User: The target here is a HIT domain-containing protein from Chloroflexota, and the binder is a 73-residue minibinder made of three helices. What is this target, and where does the binder sit?
Target sequence: MTFERLYTPWRMKYIISNEQKKGCVFCDKLQQDASHDRENLVVYRAEETFVLMNLFPYNVGHLMILPRRHCAHLTDMPRETQFEMMLLTTYFTEILAAILNPEGFNVGINVGKAAGAGIDSHLHLHIVPRWEGDSNFMPVLGQTRVLPEELEITYDKILAEMKNHPPPTL
Starting binder sequence: NRRKRFYRRYLKKSIDYVEDVLDEAEDDGDDDLADRLEALIERGEAVLEDDDSSLDEIVAVLADMFDLVHEIQ

Folding the sequences together gives this model.
Amino acid sequence: MTFERLYTPWRMKYIISNEQKKGCVFCDKLQQDASHDRENLVVYRAEETFVLMNLFPYNVGHLMILPRRHCAHLTDMPRETQFEMMLLTTYFTEILAAILNPEGFNVGINVGKAAGAGIDSHLHLHIVPRWEGDSNFMPVLGQTRVLPEELEITYDKILAEMKNHPPPTL
Amino acid sequence: NRRKRFYRRYLKKSIDYVEDVLDEAEDDGDDDLADRLEALIERGEAVLEDDDSSLDEIVAVLADMFDLVHEIQ
């Protein structure tokens, strides 16, 4: 049974309109062929979600888990998507722990501009590795610790670790 | 030259992101933020169109983009 069969016509309209949106920077990366994933920092494509490295990271290893569906409100995110998002959160904290040895993580979604979402039209769950005193990092590129070249190194480390510890399937 | 090509590609992707942030600021009616974002995009595009732009110029616009993105996040 698919959830489309459980909805009224107006709910069917929501389902149709809730796929990718042209011009959304996140959706555009998802719609490109997987051969562009390294260039686009797409770490993983799952059934309901996909995982990006943050292009403006607060710390090395800053990841985002996003619904494939372009949606801004938690109530518009299907249950299966929410479940997969949390499974992958657990998984990627384990991957990051193995390659970066952080002392902790900030995990969360900024819902809406008032909560600090830079792009509030497409939900994204942040995973930010943390170390004691990391707010004292000397910035190399503006106010960030992370060099652009280090993003590709970290990307490759994540993918290599994922081969040793494959992601969960739904 | 390899490093400079990498940073130019990174700047291109950063502009794509900031353009989406600009669209959202315009939809919200935040004219001050939109003006700041437009100025950064124009600077970034000018740097990319100038084949003689230095790595330092690329880094400077990227640093300002990081600052603005982190300010609003």

Model: It belongs to the HIT family, named for the histidine triad motif its members share. The site mixes greasy and charged patches. Target residues Val25, Phe26, Leu55, Phe56, Pro57, Ile119, Leu141 and Pro148 offer hydrophobic surface. Around them lie basic residues (Arg5, Arg11, Lys13, Lys113) and acidic ones (Glu39, Asp120, Glu149, Glu152). The binder's helix 1 makes most of the contacts and helix 3 adds a greasy edge. Everything discussed here, structures and outcomes alike, is computed by prediction; nothing has been measured in a lab.

User: Start with binder Lys13 on helix 1. Its side chain forms a salt bridge with target Glu39 and hydrogen bonds to that residue's backbone and to Asn40. Does the binder bind the target better with Lys13 to His?

Model: No, the prediction is worse, so the starting design remains the running best. His13 still hydrogen-bonds to the backbone of Glu39 and now touches Leu55, but the salt bridge and the Asn40 bond are gone. A likely reason is charge: histidine is mostly neutral at physiological pH, so it offers acidic Glu39 less than lysine does.

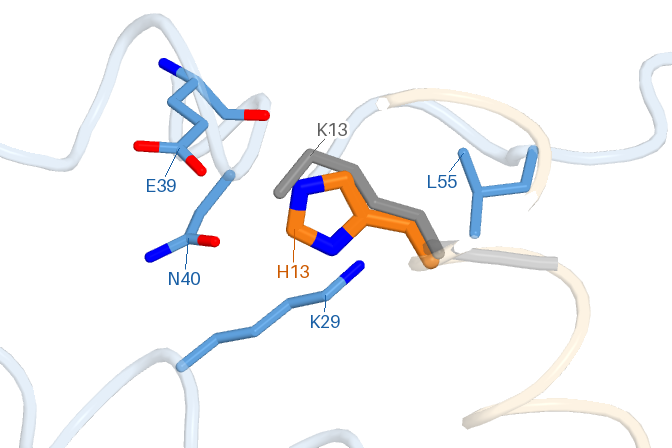
Close-up of Lys13 to His, with the old side chain in gray, the new one in orange and target residues Lys29, Glu39, Asn40 and Leu55 in blue. Dashes in these pictures mark polar contacts in a single prediction; the text follows the consensus of the predictions, so the two can differ.

User: Next, a mutant with four substitutions: Val18 to Ile, Val21 to Lys, Glu24 to Gln and Ala63 to Leu. Val18 and Ala63 only graze the target, and Val21 rests on target Ile119. Glu24 pairs with Lys113 and hydrogen-bonds to Ser121 and the backbone of Asp120. Would one anticipate this variant to bind the target less well than the running best?

Model: Yes, it is predicted to bind far less well, and the running best stays. The model finds no reliable placement for this mutant, so there are no new contacts to read. Lysine puts a charge where valine met greasy Ile119, which may hurt, but the four substitutions cannot be separated.

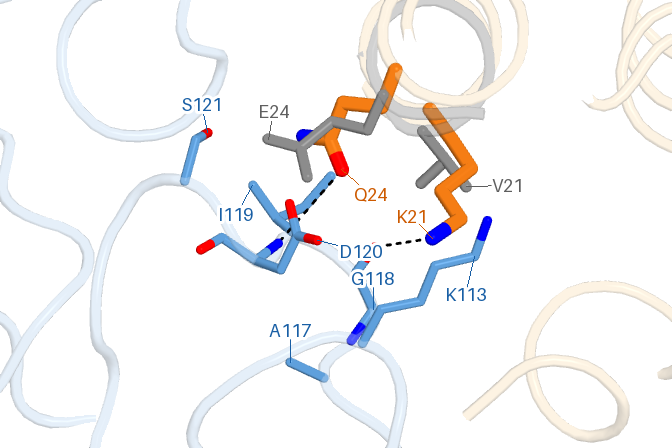
Close-up of Val21 to Lys and Glu24 to Gln, with target residues Lys113, Ala117, Gly118, Ile119, Asp120 and Ser121.

User: Now Tyr7 to His together with Lys13 to Arg. Tyr7 lies against target Pro148 and Glu149 and hydrogen-bonds to Glu149; Lys13 has the Glu39 and Asn40 contacts already described. With respect to the target, is this variant predicted to be an improvement on the running best?

Model: No, a step backward is predicted, and neither substitution is kept. Arg13 reproduces all of lysine's listed contacts, while His7 keeps only Pro148. The lost contact with Glu149 is the visible difference and may explain the drop, though the pair was not tested apart.

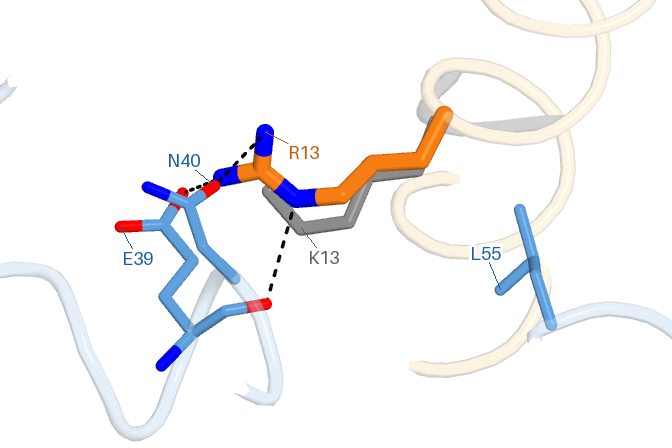
Close-up of Lys13 to Arg, with target residues Glu39, Asn40 and Leu55.

User: Move to helix 3, where Phe66 packs against target Phe56, Pro57, Leu141 and Thr144. Classify the effect of Phe66 to Met on interface affinity: enhancing, neutral or detrimental?

Model: Detrimental, by prediction, so Phe66 stays. Met66 touches only Phe56. The likely reason is that methionine lacks the flat aromatic ring that covered several neighbors at once.

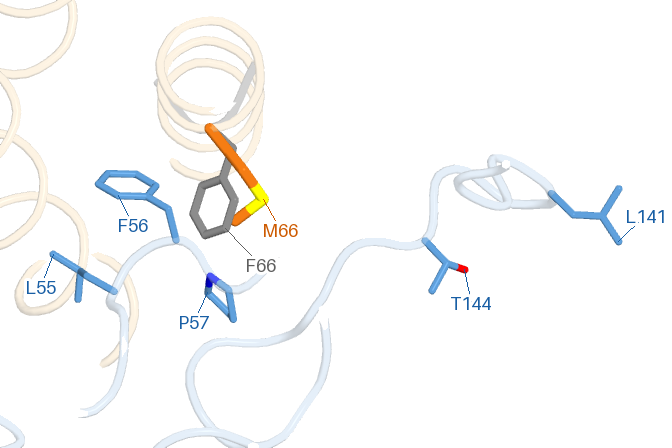
Close-up of Phe66 to Met, with target residues Leu55, Phe56, Pro57, Leu141 and Thr144.

User: Back on helix 1, Val21 packs against target Ile119. Is the Val21 to Ala variant worth pursuing for binding?

Model: Yes, it is predicted to bind better, and it becomes the running best. Ala21 makes only light contact with Gly118 and Ile119. Elsewhere, binder Lys13 gains Leu55, and Asp28 and Asp30 now lie against target Lys113, although Glu24 loses its salt bridge to that lysine. Perhaps the smaller side chain lets its neighbors settle more favorably.

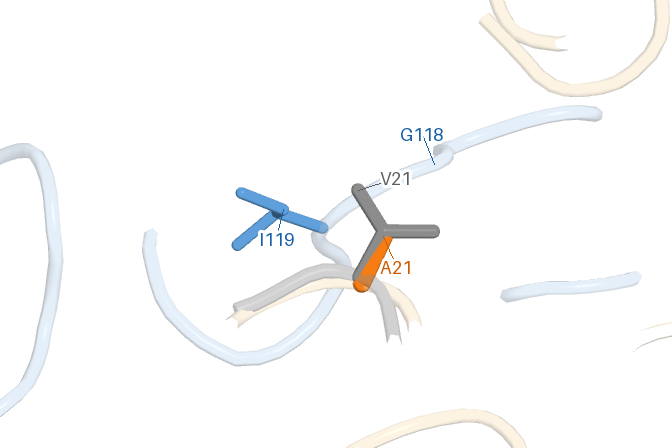
Close-up of Val21 to Ala, with target residues Gly118 and Ile119.

User: On top of Ala21, take Glu26 to Val and Glu38 to Asn, on helices 1 and 2. Neither glutamate has a steady contact with the target. Does the binder bind the target better with both?

Model: Yes, better, according to the prediction, and both substitutions are carried forward. The contacts don't explain it: Val26 and Asn38 also lack steady partners, while Asp30 loses Lys113 and Gln73 loses a hydrogen bond to the backbone of Phe56.

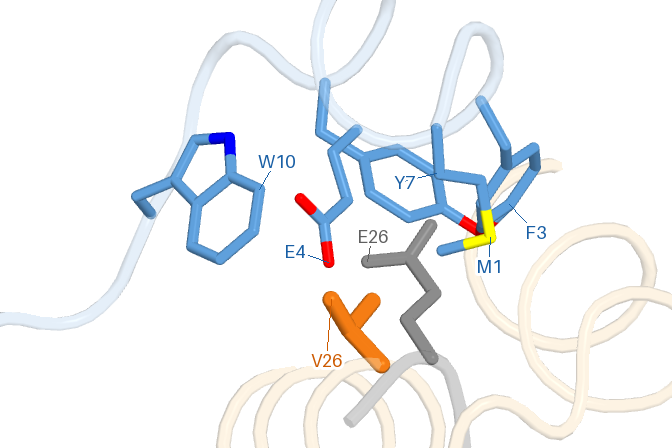
Close-up of Glu26 to Val, with target residues Met1, Phe3, Glu4, Tyr7 and Trp10.

User: Another four together: Tyr7 to Phe, Tyr10 to Pro, Asp20 to Val and Glu24 to Ser. Tyr7 still holds Pro148 and Glu149. Tyr10 packs on target Leu55, Pro148 and Leu151 and hydrogen-bonds to Leu55's backbone. Asp20 pairs with target Lys13 and bonds to the backbone of Val25; Glu24 bonds to Ser121 and the backbone of Asp120. Is this mutant predicted to bind less well than the running best?

Model: Yes, the predicted binding is far poorer, and all four are dropped. No trustworthy pose emerges. Proline tends to break helices, so it is a natural suspect in the middle of helix 1, but its share of the loss is unknown.

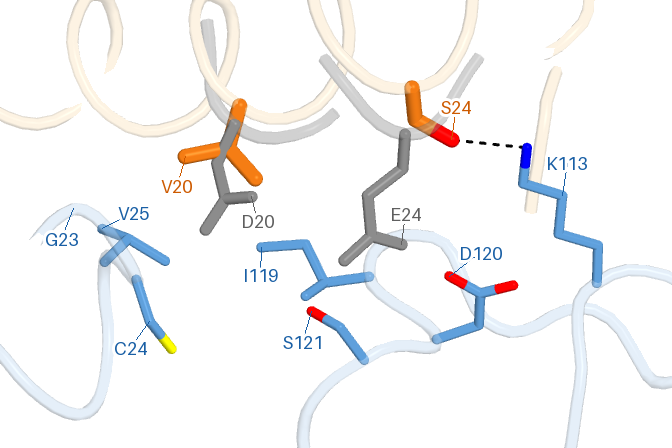
Close-up of Asp20 to Val and Glu24 to Ser, with target residues Gly23, Cys24, Val25, Lys113, Ile119, Asp120 and Ser121.

User: Binder Tyr17 sits in the greasy center, against target Val25, Phe56 and Ile119. Is Tyr17 to Leu predicted to be an improvement on the running best?

Model: No, it is predicted to be a large step backward, and the tyrosine stays. Leu17 keeps Phe56 and Ile119 but loses Val25. As this is a single substitution, the loss belongs to it; leucine is probably too small, without an aromatic ring, to fill the space.

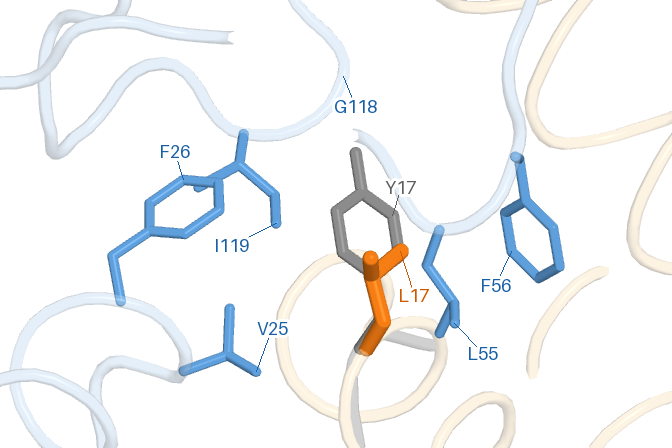
Close-up of Tyr17 to Leu, with target residues Val25, Phe26, Leu55, Phe56, Gly118 and Ile119.

User: Consider Tyr10 to Phe with Glu24 to Arg. Tyr10 has its hydrogen bond to the backbone of Leu55, and Glu24 its bonds at Asp120 and Ser121. Enhancing, neutral or detrimental?

Model: Strongly detrimental, in the prediction, so the running best is unchanged. Again the model gives no dependable pose. Phenylalanine has no hydroxyl with which to replace tyrosine's hydrogen bond, which may contribute, but the effect of Arg24 cannot be told apart from it.

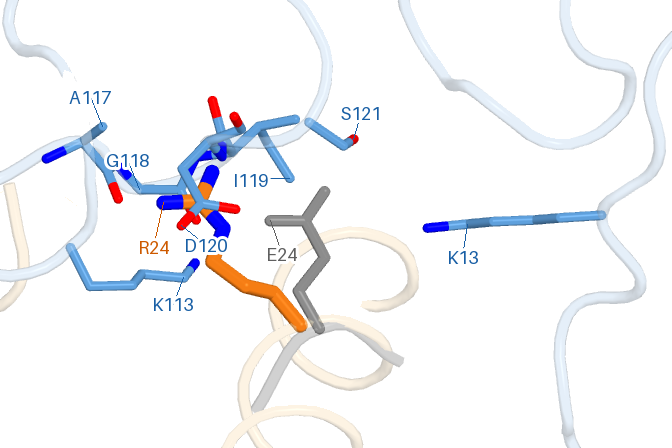
Close-up of Glu24 to Arg, laid onto the earlier design's pose, with target residues Lys13, Lys113, Ala117, Gly118, Ile119, Asp120 and Ser121.

User: Take Glu24 to Ala with Asp31 to Glu. Glu24's contacts are as before, and Asp31, on helix 2, has no steady partner. Is this variant worth pursuing for binding?

Model: No, it is predicted to bind worse, and neither substitution is adopted. Ala24 only brushes Lys113, Gly118 and Asp120, and Glu31 still touches nothing steadily. New contacts from Tyr17 to Phe26 and Gln73 to Tyr58 don't make up for it. Alanine cannot form glutamate's side-chain hydrogen bonds, which is the likelier cause.

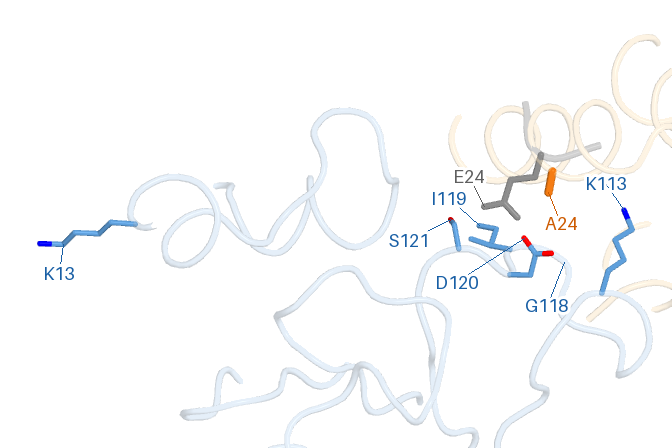
Close-up of Glu24 to Ala, with target residues Lys13, Lys113, Gly118, Ile119, Asp120 and Ser121.

User: On helix 3, Asp67 makes only slight contact with target Gly142. Does the binder bind the target better with Asp67 to Leu?

Model: No, worse, as predicted, so Asp67 remains. Leu67 finds no steady partner, and Asp28 loses its packing on Lys113. The contacts explain little, beyond showing that the added grease gains nothing from the target.

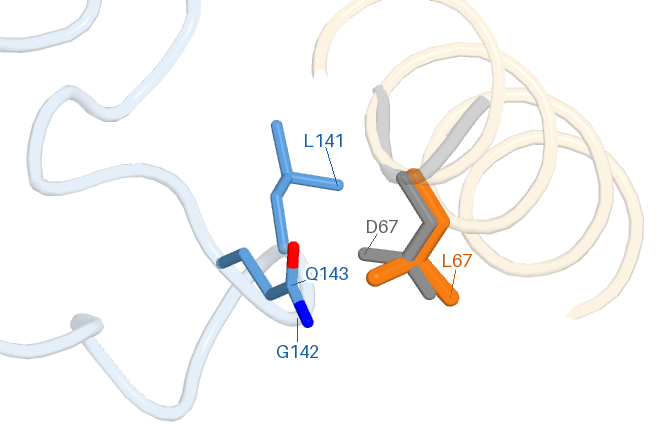
Close-up of Asp67 to Leu, with target residues Leu141, Gly142 and Gln143.

User: Now Tyr7 to Leu, Lys13 to Asn, Tyr17 to Leu and Phe66 to Met in one mutant. These residues hold, in order, Pro148 and Glu149; Glu39 and Asn40; Val25, Phe56 and Ile119; and Phe56 and Pro57. Would one anticipate this variant to bind the target less well than the running best?

Model: Yes, it is predicted to bind much less well, and nothing is carried forward. The modelled pose is unreliable. Tyr17 to Leu alone already predicts a large loss, so it probably accounts for part of this one; the rest cannot be divided up.

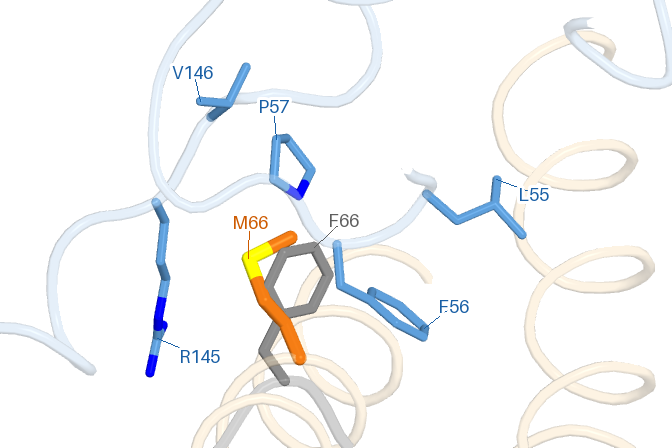
Close-up of Phe66 to Met, with target residues Leu55, Phe56, Pro57, Arg145 and Val146.

User: Another set is Phe6 to Met, Tyr10 to Leu, Ala21 to Leu and Phe66 to Leu. Phe6 packs on target Pro148, Glu149 and Glu152; Tyr10, Ala21 and Phe66 have the contacts already given. Is an improvement on the running best predicted?

Model: No, a large step backward is predicted, and the running best stands. Met6 keeps its three neighbors, and Leu21 packs more fully on Gly118 and Ile119. Leu66 swaps Pro57 for Val146. Leu10 loses Leu55 and Leu151, along with the hydrogen bond that leucine cannot make. That last loss may matter most, but the set doesn't prove it.

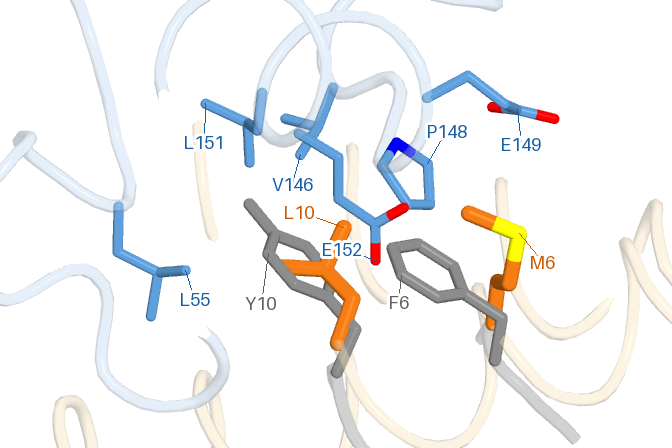
Close-up of Phe6 to Met and Tyr10 to Leu, with target residues Leu55, Val146, Pro148, Glu149, Leu151 and Glu152.

User: Four more on helix 1: Phe6 to Leu, Asp20 to Trp, Asp23 to Ile and Asp27 to Asn. Phe6 and Asp20 are as described, Asp23 lies against target Arg11 and Lys13, and Asp27 touches nothing steadily. How would you classify the effect on interface affinity?

Model: Enhancing, by prediction, and this mutant becomes the running best. The pose shifts. Trp20 packs on target Lys21, Cys24, Val25 and Asp28, Ile23 on Asn18, and Asn27 hydrogen-bonds to Asn18. Leu6 keeps Pro148 and Glu149, and binder Glu19 reaches Tyr14. Tryptophan's large aromatic surface may help, though no single substitution can claim the gain.

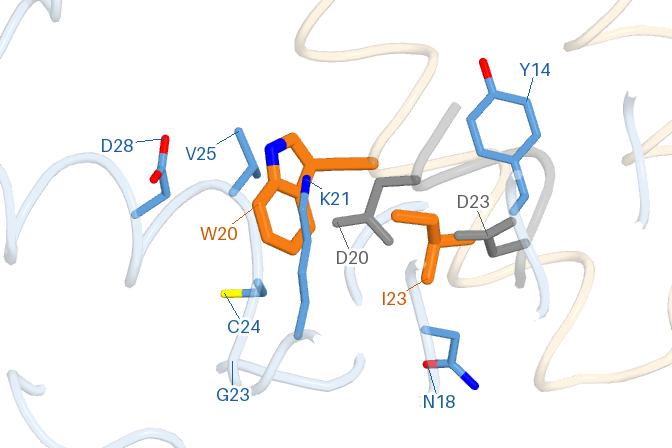
Close-up of Asp20 to Trp and Asp23 to Ile, with target residues Tyr14, Asn18, Lys21, Gly23, Cys24, Val25 and Asp28.

User: In this shifted pose, Lys13 hydrogen-bonds to the backbone of Glu39 and packs on Glu39 and Leu55. Is Lys13 to His worth pursuing here?

Model: No, it is again predicted to bind worse, and lysine stays. His13 still bonds to and packs on Glu39 but leaves Leu55. Farther away, Ile72 loses its backbone hydrogen bond with Gly118. Histidine's weaker positive charge beside Glu39 remains a reasonable explanation.

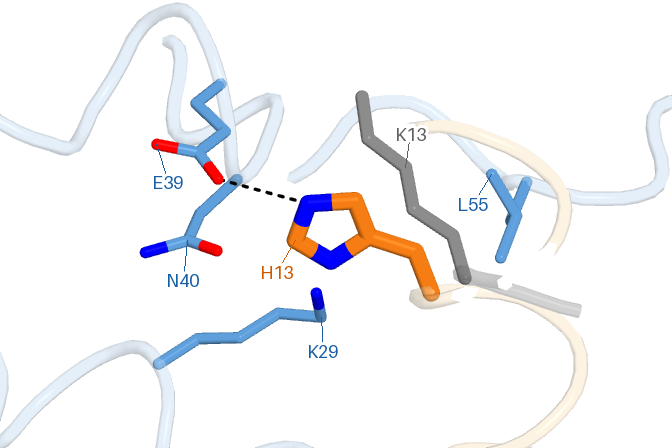
Close-up of Lys13 to His in the shifted pose, with target residues Lys29, Glu39, Asn40 and Leu55.

User: Consider Asp28 to Ala, Asp31 to Tyr, Val59 to Gln and Phe66 to Met. Asp28 pairs with target Lys113. Asp31 now pairs with Arg11, and its backbone hydrogen-bonds to Arg5 and Arg11. Val59 packs on Leu141, and Phe66 on Phe56 and Pro57. Does the binder bind the target better with these?

Model: No, about the same, on the prediction, so the running best is kept. Ala28 and Gln59 have no steady contacts, Tyr31 packs on Trp10, and Met66 on Phe56 and Arg145. The pose shifts, and Tyr10 trades its bond at Leu55 for one to Glu152. Gains and losses may roughly cancel, but the contacts don't show how.

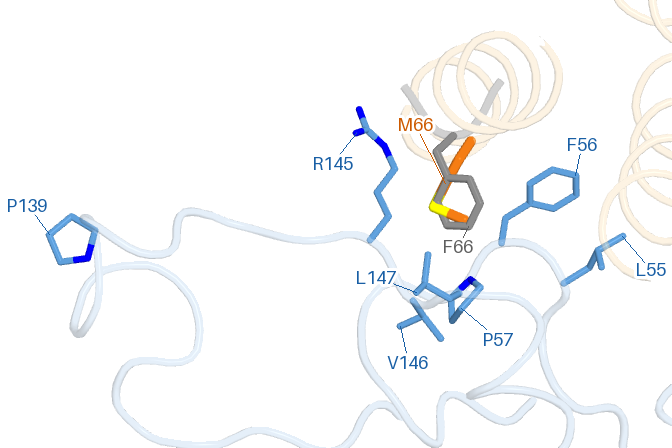
Close-up of Phe66 to Met in the four-substitution mutant, with target residues Leu55, Phe56, Pro57, Pro139, Arg145, Val146 and Leu147.

User: Which design is the overall best?

Model: It is the one carrying Phe6 to Leu, Asp20 to Trp, Val21 to Ala, Asp23 to Ile, Glu26 to Val, Asp27 to Asn and Glu38 to Asn. It is predicted to bind far better than the starting design, though whether it truly binds is unknown.
Final binder sequence: NRRKRLYRRYLKKSIDYVEWALIEAVNDGDDDLADRLNALIERGEAVLEDDDSSLDEIVAVLADMFDLVHEIQ

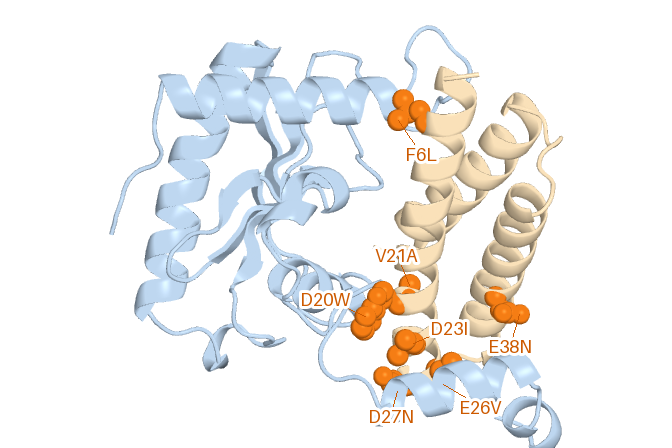
The whole final complex, with the target in pale blue, the binder in pale orange and the side chains that differ from the start as orange spheres.

User: What does this target want from a binder?

Model: The predictions favor a helix 1 that meets each patch in kind. Position 17 needs a large aromatic for the pocket of Val25, Phe56 and Ile119; this is the clearest lesson, since leucine alone is predicted to cost so much. Position 13 favors lysine beside Glu39, with histidine predicted worse in two backgrounds. Position 21 favors something small: alanine helps alone, while lysine and leucine appear only in losing sets.

Other lessons carry more doubt. Tyrosine at 7 and 10 and glutamate at 24 look worth keeping, because every mutant that replaces them is predicted to do worse, but always with other substitutions present. Trp20, Ile23 and Asn27 arrive as a group with Leu6, so the group is favored rather than any one member. On helix 3, phenylalanine at 66 is preferred over methionine in the starting design, yet methionine is tolerated within the last set tried. The acids at 28 and 31 suit Lys113 and Arg11, but that same set suggests they are not indispensable.

As for what to avoid, the predictions speak against shrinking the central aromatic and against adding grease at position 67, where it finds no partner. Proline within helix 1 is a poor bet on general grounds. Residues away from the interface still deserve attention: changing Glu26 and Glu38 together is predicted to help, for reasons the contacts don't reveal.